# Tuning a minibinder against a TauD/TfdA-like protein

The target is a TauD/TfdA-like domain-containing protein from the fungal order Eurotiales, possibly one domain of a longer chain.

Target sequence: MSIGEYSVDHFQTLPSLEVARTNFVNLNGDDLVKDVFRKFFVEQGMDRTFGLAMLHRHFDLKPGEMLVDYQGTSVPWDAGHVSGMKPPQPAIWAVSSDGEFKPTEFYFSEEKGLTIGEEELRFMKRFQELLREHKVTQSFGLCRYPGDDFNGLCEITHGRANINLKPNDWPKNLSAVDTAWFFWEPIWTRGCRCTCNARSPDHPHGVHIYTVSGYRRQ

The starting design is an 89-residue minibinder: MRRRDLRAIIIVRPREDGLRISTLLIDDDGRARGAKQADVKTERELRRLEREVLEIARDFYRAVGEEEAFEVFREGLRRVFDEIARRLR

The predicted pose of the binder on its target:
């Protein structure tokens, strides 16, 4: 098995957050995470290599775009014009319609990212088999492990930007759903969440978001 | 008739002795044209960040022939950064 190449069409097969949440509930997703996936990641020895992602998207991408995280904020990036920076590295993978794992989201880092070798490929193959067995191939994928000091993230969407907030900055009055899980025991309870239906962020504890453009007044 | 534009998204996070400010510049096709982040403690550092953002924006608006829109962008950015300066106190 090999890792397929990114395509924007593959990203566009991801459901909206609302659809993904509905499917997750209907599939008894909490039970799958706790009783099936947690055991699987730990037994395969990959709980510090990958996490589990609930597949979703917050907005559409146009041809030529890829979604890339820069220092905690993911925006569409022109795939043909990332010169002058190190190439972005995969952060999330999903099984495509042709049966290959392909990246769907990326991040910029000066550090070398995860190297996918033989052990990782065997895990991904077994993970795909597990997804097929439970008939959840379109609901779950893999994400990169965030590091041993990970303390949780909540994602807020503002326009075509996904903004990741650390726990001290989490909004108190916004509803959120879990969207990623990490099974290494010390961080197991510190997953990732996304705010539901957020179009404009509230004033989370001390975090402020502003926008500026050239034509808003015209 | 085709108007080209740039949108800055500015995220201000508190820190123990200052602010962390992240600015993403996204064009009207939704593509990122630049990004700047700085931890700032003083207004001088804040204005340096503002200048760096304006340099990217000026280059964009000049390249697409929308220099009058740049002036509107500059005025708006100034107002936001003035508000951020108040939070440094």

The site combines target strands and loops from Lys62 to Asp78, around Arg160, and near Tyr210. All structures and outcomes here come from computation, so effects on binding are at best plausible guesses, not measurements.

Each variant is built on the best design so far, the incumbent, and compared with it. Swapped residues are always the binder's, and the residues they touch are the target's.

## 1. Positions 35 and 73

Ala35 rests on Tyr70, and Phe73 on Val212 and Ser213. What happens with lysine in place of Ala35 and methionine in place of Phe73?

Prediction: The variant is inferior by the score, and the starting design stays. No reliable bound arrangement emerges, so contacts cannot show which swap is responsible.

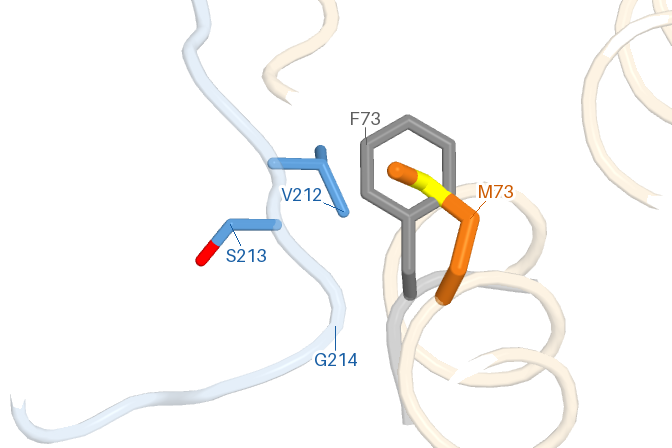
Methionine in place of Phe73 near target Val212, Ser213 and Gly214, with the old side chain gray, the new one orange and the target's residues blue. The close-ups each come from a single predicted structure, whose polar contacts are dashed; the discussion ignores those that don't recur across predictions.

## 2. Position 80

Val80, on the second helix, lies against Tyr210 and Val212. How does threonine in place of Val80 fare?

Prediction: The two designs are about level by the score, so the incumbent remains. Threonine keeps Tyr210 but loses Val212. Its similar branched shape may explain why the added polarity is tolerated.

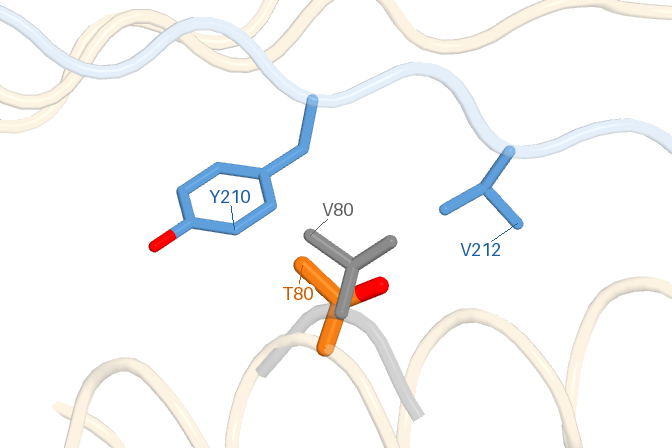
Threonine in place of Val80, with target Tyr210 and Val212.

## 3. Positions 37 and 84

Gln37 rests on Gln71 and hydrogen-bonds to it, while Ile84 only grazes Tyr210. What comes of threonine in place of Gln37 and leucine in place of Ile84?

Prediction: This variant is far superior by the score and becomes the incumbent. Thr37 touches Tyr70 and Gln71, bonding to Tyr70 through both backbone and side chain. Leu84 settles against Tyr210, and binder Arg20 gains a hydrogen bond to Gln71. A closer fit at either tyrosine could explain the gain.

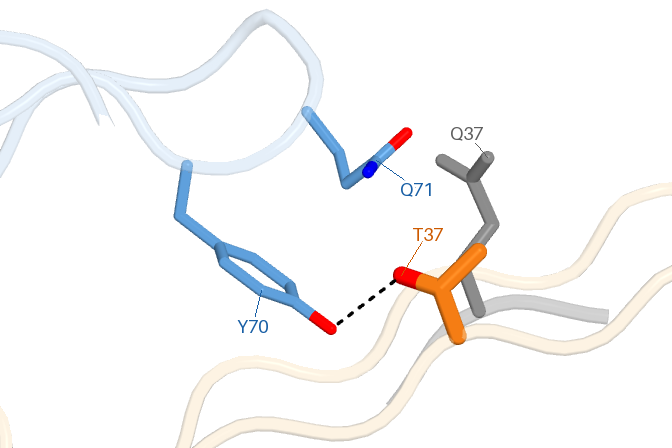
Threonine in place of Gln37, with target Tyr70 and Gln71.

## 4. Position 20

Arg20, on the second strand, hydrogen-bonds to Gln71. What does serine in place of Arg20 do?

Prediction: By the score it is inferior, and the swap is dropped. Serine makes no lasting target contact, probably because it is too short. Binder Thr37 also trades its hydrogen bonds to Tyr70 for one to Gln71.

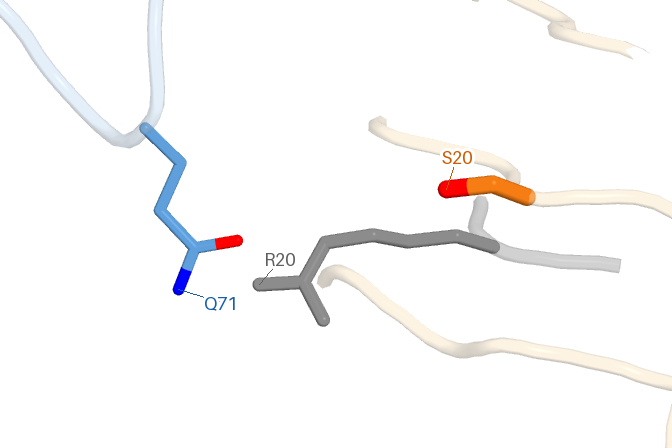
Serine in place of Arg20, with target Gln71.

## 5. Positions 8, 13, 35 and 73

Ala8 pairs backbones with Val212, and Arg13 bonds to the Asn164 backbone and touches Val207. Ala35 meets Tyr70 and Trp77, and Phe73 meets Val212 and Ser213. What follows from valine in place of Ala8, glutamine in place of Arg13, proline in place of Ala35 and leucine in place of Phe73?

Prediction: The result is far inferior by the score and is discarded. Its placement on the target is uncertain. Proline lacks a backbone NH and may disrupt the third strand, though any of these swaps could contribute.

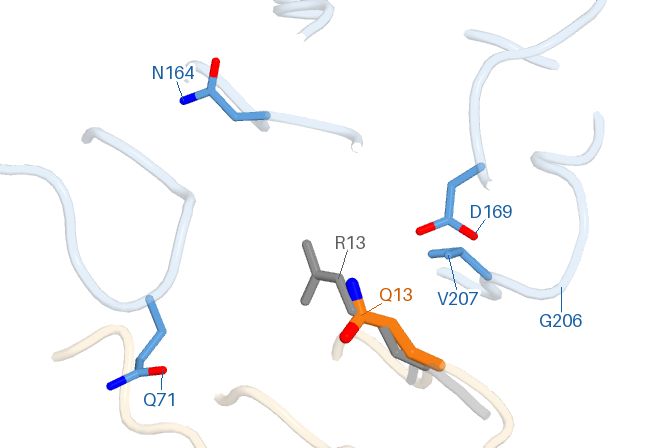
Glutamine in place of Arg13 near target Asn164 and Val207, with the variant laid onto the earlier design's pose.

## 6. Position 7

Arg7 only brushes Thr211, Val212 and Ser213. How does leucine in place of Arg7 compare?

Prediction: Leucine is superior by the score and is carried forward. It nestles against Thr211, where a compact nonpolar side chain plausibly fits better than a long charged one. Elsewhere, binder Gly30 gains a backbone bond to Arg160, while binder Asp29 loses a salt bridge with Lys62.

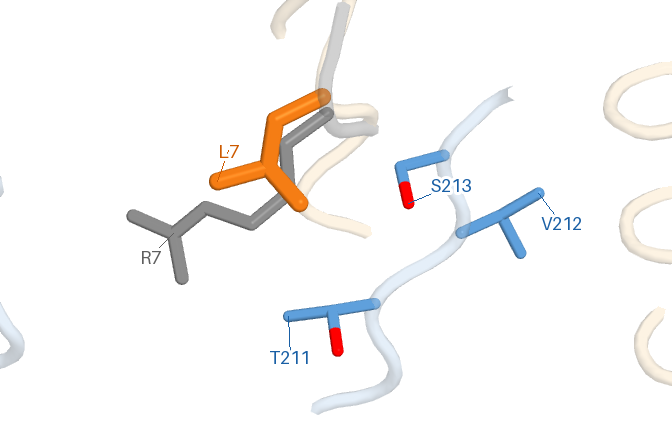
Leucine in place of Arg7, with target Thr211, Val212 and Ser213.

## 7. Positions 2, 20, 29 and 76

Arg2 has no stable contact, Arg20 bonds to Gln71, Asp29's backbone bonds to Arg160, and Gly76 skims Val212. What is the effect of proline in place of Arg2, lysine in place of Arg20, serine in place of Asp29 and asparagine in place of Gly76?

Prediction: The set is superior by the score, and all four swaps join the incumbent. Pro2 stays clear of the target, Lys20 preserves the Gln71 bond, and Ser29's backbone bonds to Lys62. Asn76 contacts Val212 and bonds to the Ser213 backbone, perhaps filling space that glycine leaves empty. No swap can be credited alone.

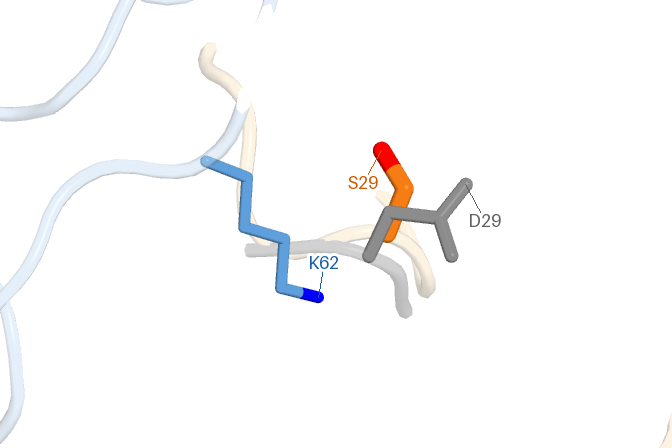
Serine in place of Asp29, with target Lys62.

## 8. Positions 9 and 76

Ile9 lightly touches Ala161, Ile209 and Tyr210, while Asn76 meets Val212 and the Ser213 backbone. What about serine in place of Ile9 and histidine in place of Asn76?

Prediction: This pair is far inferior by the score, and neither swap is kept. Histidine reproduces asparagine's contacts, and serine grazes Tyr210 and Thr211. Binder Ile11 loses Thr73 and binder Lys20 loses Gln71, despite new salt bridges to target Asp169. Removing nonpolar bulk may unsettle the first strand.

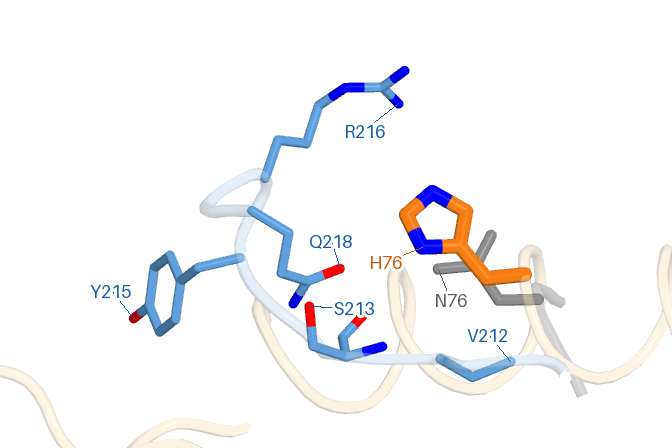
Histidine in place of Asn76, with target residues including Val212 and Ser213.

## 9. Position 32

Ala32, in a loop, pairs backbones with Pro76 and leans on Trp77. Where does glycine in place of Ala32 leave the design?

Prediction: It is inferior by the score, so alanine stays. The backbone bond survives, but this residue's Trp77 contact goes, and binder Ile11 loses Thr73 and Ile163. The missing methyl group or a looser loop may be responsible in this setting.

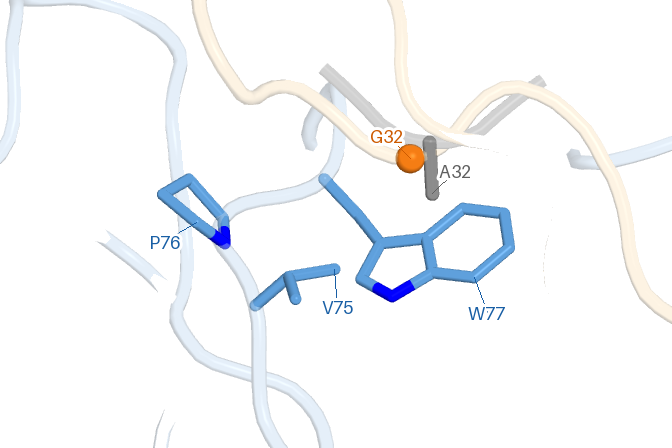
Glycine in place of Ala32, with target Val75, Pro76 and Trp77.

## 10. Positions 5, 12, 31 and 72

Asp5 contacts Gly214 and Tyr215, and Val12 pairs backbones with His208 and touches Tyr210. Arg31 forms a salt bridge with Glu65 and meets Pro63 and Asp78, while Val72 lies along Gly214 to Arg216. What results from histidine in place of Asp5, serine in place of Val12, tyrosine in place of Arg31 and leucine in place of Val72?

Prediction: Far inferior by the score, the variant is set aside. It finds no dependable docking position. Losing a positive charge beside two acidic target residues is one possible cause among several.

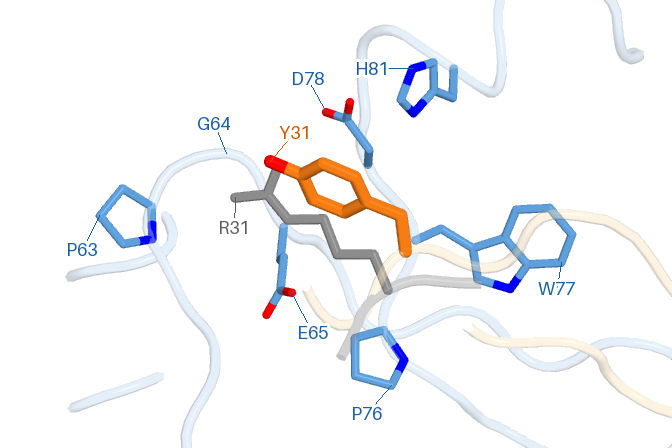
Tyrosine in place of Arg31, with target residues including Pro63, Glu65 and Asp78.

## 11. Positions 9 and 80

Ile9 has only glancing contacts with Ala161, Ile209 and Tyr210, and Val80 sits against Tyr210 and Val212. How do valine in place of Ile9 and phenylalanine in place of Val80 perform?

Prediction: Together they are far inferior by the score, leaving the incumbent unchanged. Val9 remains a marginal contact. Phe80 keeps only Tyr210, which binder Ile10 and Glu83 both lose. The large ring may crowd out its neighbors, although the valine could also matter.

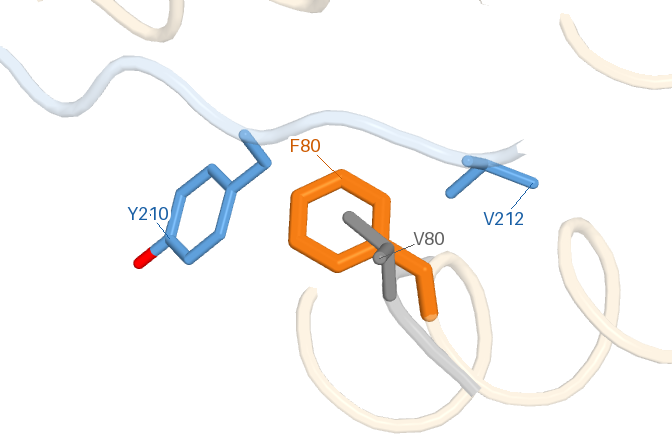
Phenylalanine in place of Val80, with target Tyr210 and Val212.

## 12. Positions 6, 32, 36 and 77

Leu6 skims Val212 to Gly214, Ala32 meets Pro76 and Trp77, Lys36 grazes Tyr70, and Leu77 rests on Val212. What happens with lysine in place of Leu6, arginine in place of Ala32, glutamate in place of Lys36 and asparagine in place of Leu77?

Prediction: The combination is far inferior by the score and goes no further. The modelled complex is too uncertain to read. Arginine may be too large beside target Trp77, or losing two leucines may weaken the binder's fold.

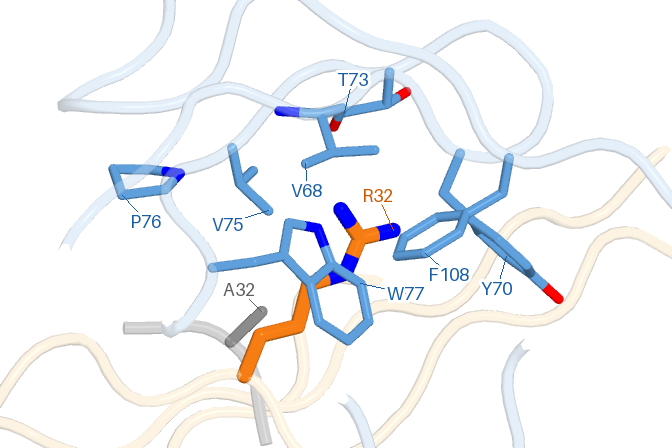
Arginine in place of Ala32 near target Pro76 and Trp77, with the variant laid onto the earlier design's pose.

## 13. Positions 5, 24 and 37

Asp5 contacts Gly214 and Tyr215, and Leu24 covers Tyr70, Thr73 and Val75. Thr37 touches Gln71 and bonds through its backbone to Tyr70. What comes of isoleucine in place of Asp5, lysine in place of Leu24 and leucine in place of Thr37?

Prediction: By the score this variant is far inferior, and the incumbent holds. No trustworthy binding geometry appears. Placing a charge on the largely nonpolar patch under position 24 could be costly, but that swap is not tested alone.

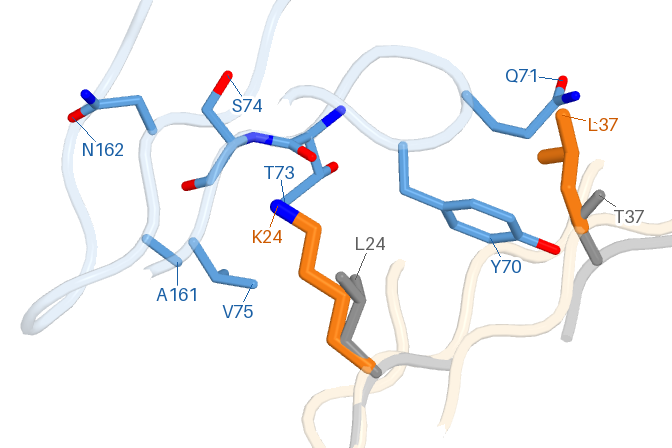
Lysine in place of Leu24 and leucine in place of Thr37 near target Tyr70, Gln71, Thr73 and Val75, with the variant laid onto the earlier design's pose.

## 14. Positions 13 and 83

Arg13 bonds to the Asn164 backbone and touches Val207, while Glu83 lies against Tyr210 and hydrogen-bonds to it. How do lysine in place of Arg13 and valine in place of Glu83 compare?

Prediction: The pair is inferior by the score and is not adopted. Lysine retains both of arginine's contacts, whereas valine hardly reaches Tyr210. The lost hydrogen bond is a plausible cause.

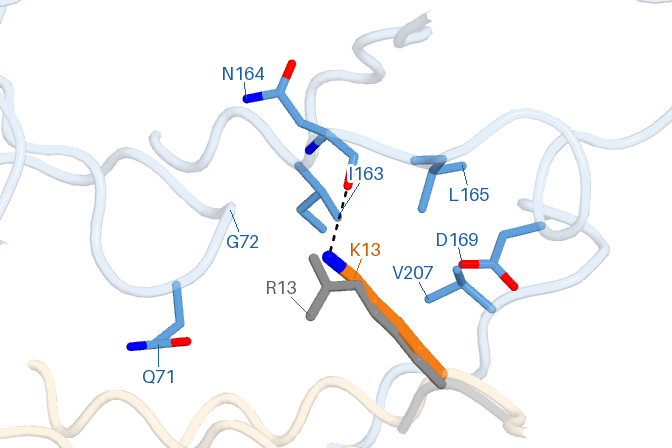
Lysine in place of Arg13, with target residues including Asn164 and Val207.

## 15. Positions 10, 13 and 32

Ile10 touches Tyr210 and pairs backbones with it. Arg13 meets Asn164 and Val207, and Ala32 meets Pro76 and Trp77. What follows from glutamine in place of Ile10, glutamate in place of Arg13 and glycine in place of Ala32?

Prediction: The variant is superior by the score and takes over with all three swaps. Gln10 only brushes Ile209 and Tyr210, and binder Ala8 loses its pairing with Val212. However, Glu13 forms a salt bridge with Lys166, Gly32 keeps the Pro76 bond, and binder Leu24 gains Trp77. Since glycine alone is inferior in variant 9, the gain probably depends on the other swaps, perhaps through the new charge pair.

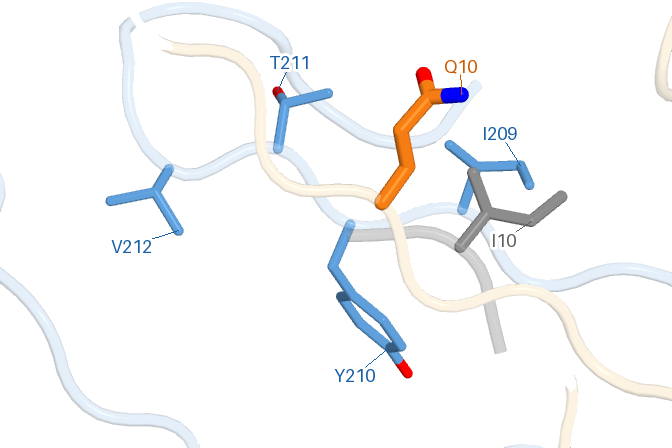
Glutamine in place of Ile10, with target Ile209, Tyr210, Thr211 and Val212.

## 16. Position 23

Thr23 makes only faint contact with Tyr70. What does methionine in place of Thr23 do?

Prediction: The variant is roughly equal by the score, and threonine stays. Methionine's contact is just as faint, suggesting that this side chain contributes little to the interface.

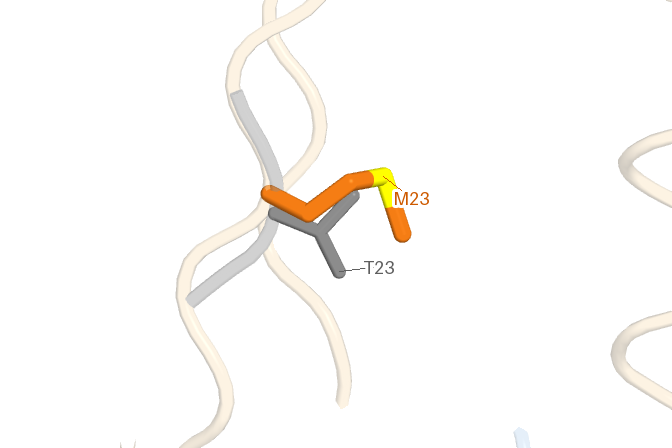
Methionine in place of Thr23, with no target residue close enough to be drawn.

## 17. Positions 13, 24 and 33

Glu13 pairs with Lys166, Leu24 covers Thr73, Val75 and Trp77, and Arg33 grazes Trp77. What is the effect of aspartate in place of Glu13, arginine in place of Leu24 and tyrosine in place of Arg33?

Prediction: The outcome is far inferior by the score, and the swaps are rejected. The binder shifts on the target. Asp13 meets Pro171 and Lys172 instead of Lys166, and Tyr33 skims Tyr70. Arg24 bonds to Thr73 and the Asn164 backbone and touches Ile163, but leaves Val75 and Trp77. The new bonds apparently cannot replace the lost packing and salt bridge.

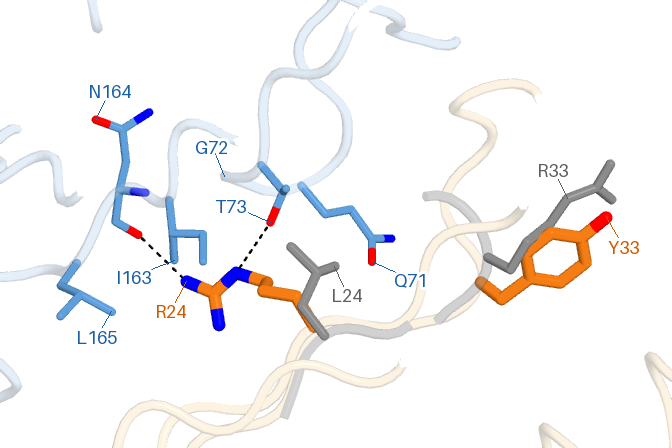
Arginine in place of Leu24 and tyrosine in place of Arg33, with target residues including Thr73, Ile163 and Asn164, and the old binder laid onto the new pose.

## The final design

The overall best is variant 15, which also carries the swaps from variants 3, 6 and 7. It is far superior to the start by the score, and its interface is predicted with confidence.

Final sequence: MPRRDLLAIQIVEPREDGLKISTLLIDDSGRGRGAKTADVKTERELRRLEREVLEIARDFYRAVGEEEAFEVFRENLRRVFDELARRLR

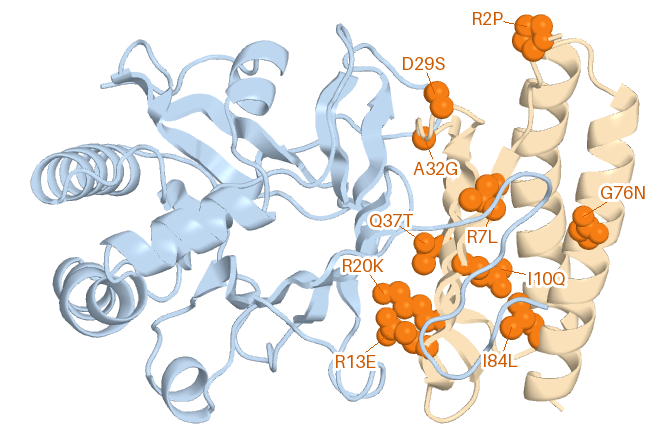
The whole final complex, with the target pale blue, the binder pale orange and side chains that differ from the start as orange spheres.

## What this target wants

The predictions favor an interface centered on the target's stretch from Tyr70 to Trp77. Nonpolar binder residues Ile9, Leu24 and Ile26 cover Thr73, Val75 and Trp77, and the small Ala35 rests on Tyr70. Beside them, binder Thr37 hydrogen-bonds to Tyr70, and position 20 does best with a long hydrogen-bond donor, lysine or arginine, that reaches Gln71.

Around this center, the models favor complementary charges, with binder Arg31 facing Glu65 and binder Glu13 facing Lys166. Binder backbone at positions 29, 32 and 36 bonds to Arg160, Pro76 and Tyr70. Leucine is preferred over arginine at binder position 7, although the early strand pairing with target Tyr210 and Val212 appears dispensable.

The predictions argue against serine at binder position 20, and against glycine at 32 as a lone swap. With less certainty, since these swaps come in groups, they also disfavor a positive charge at 24, a smaller residue at 9, a bulky ring at 80, proline or lysine at 35, and loss of Arg31 or Glu83.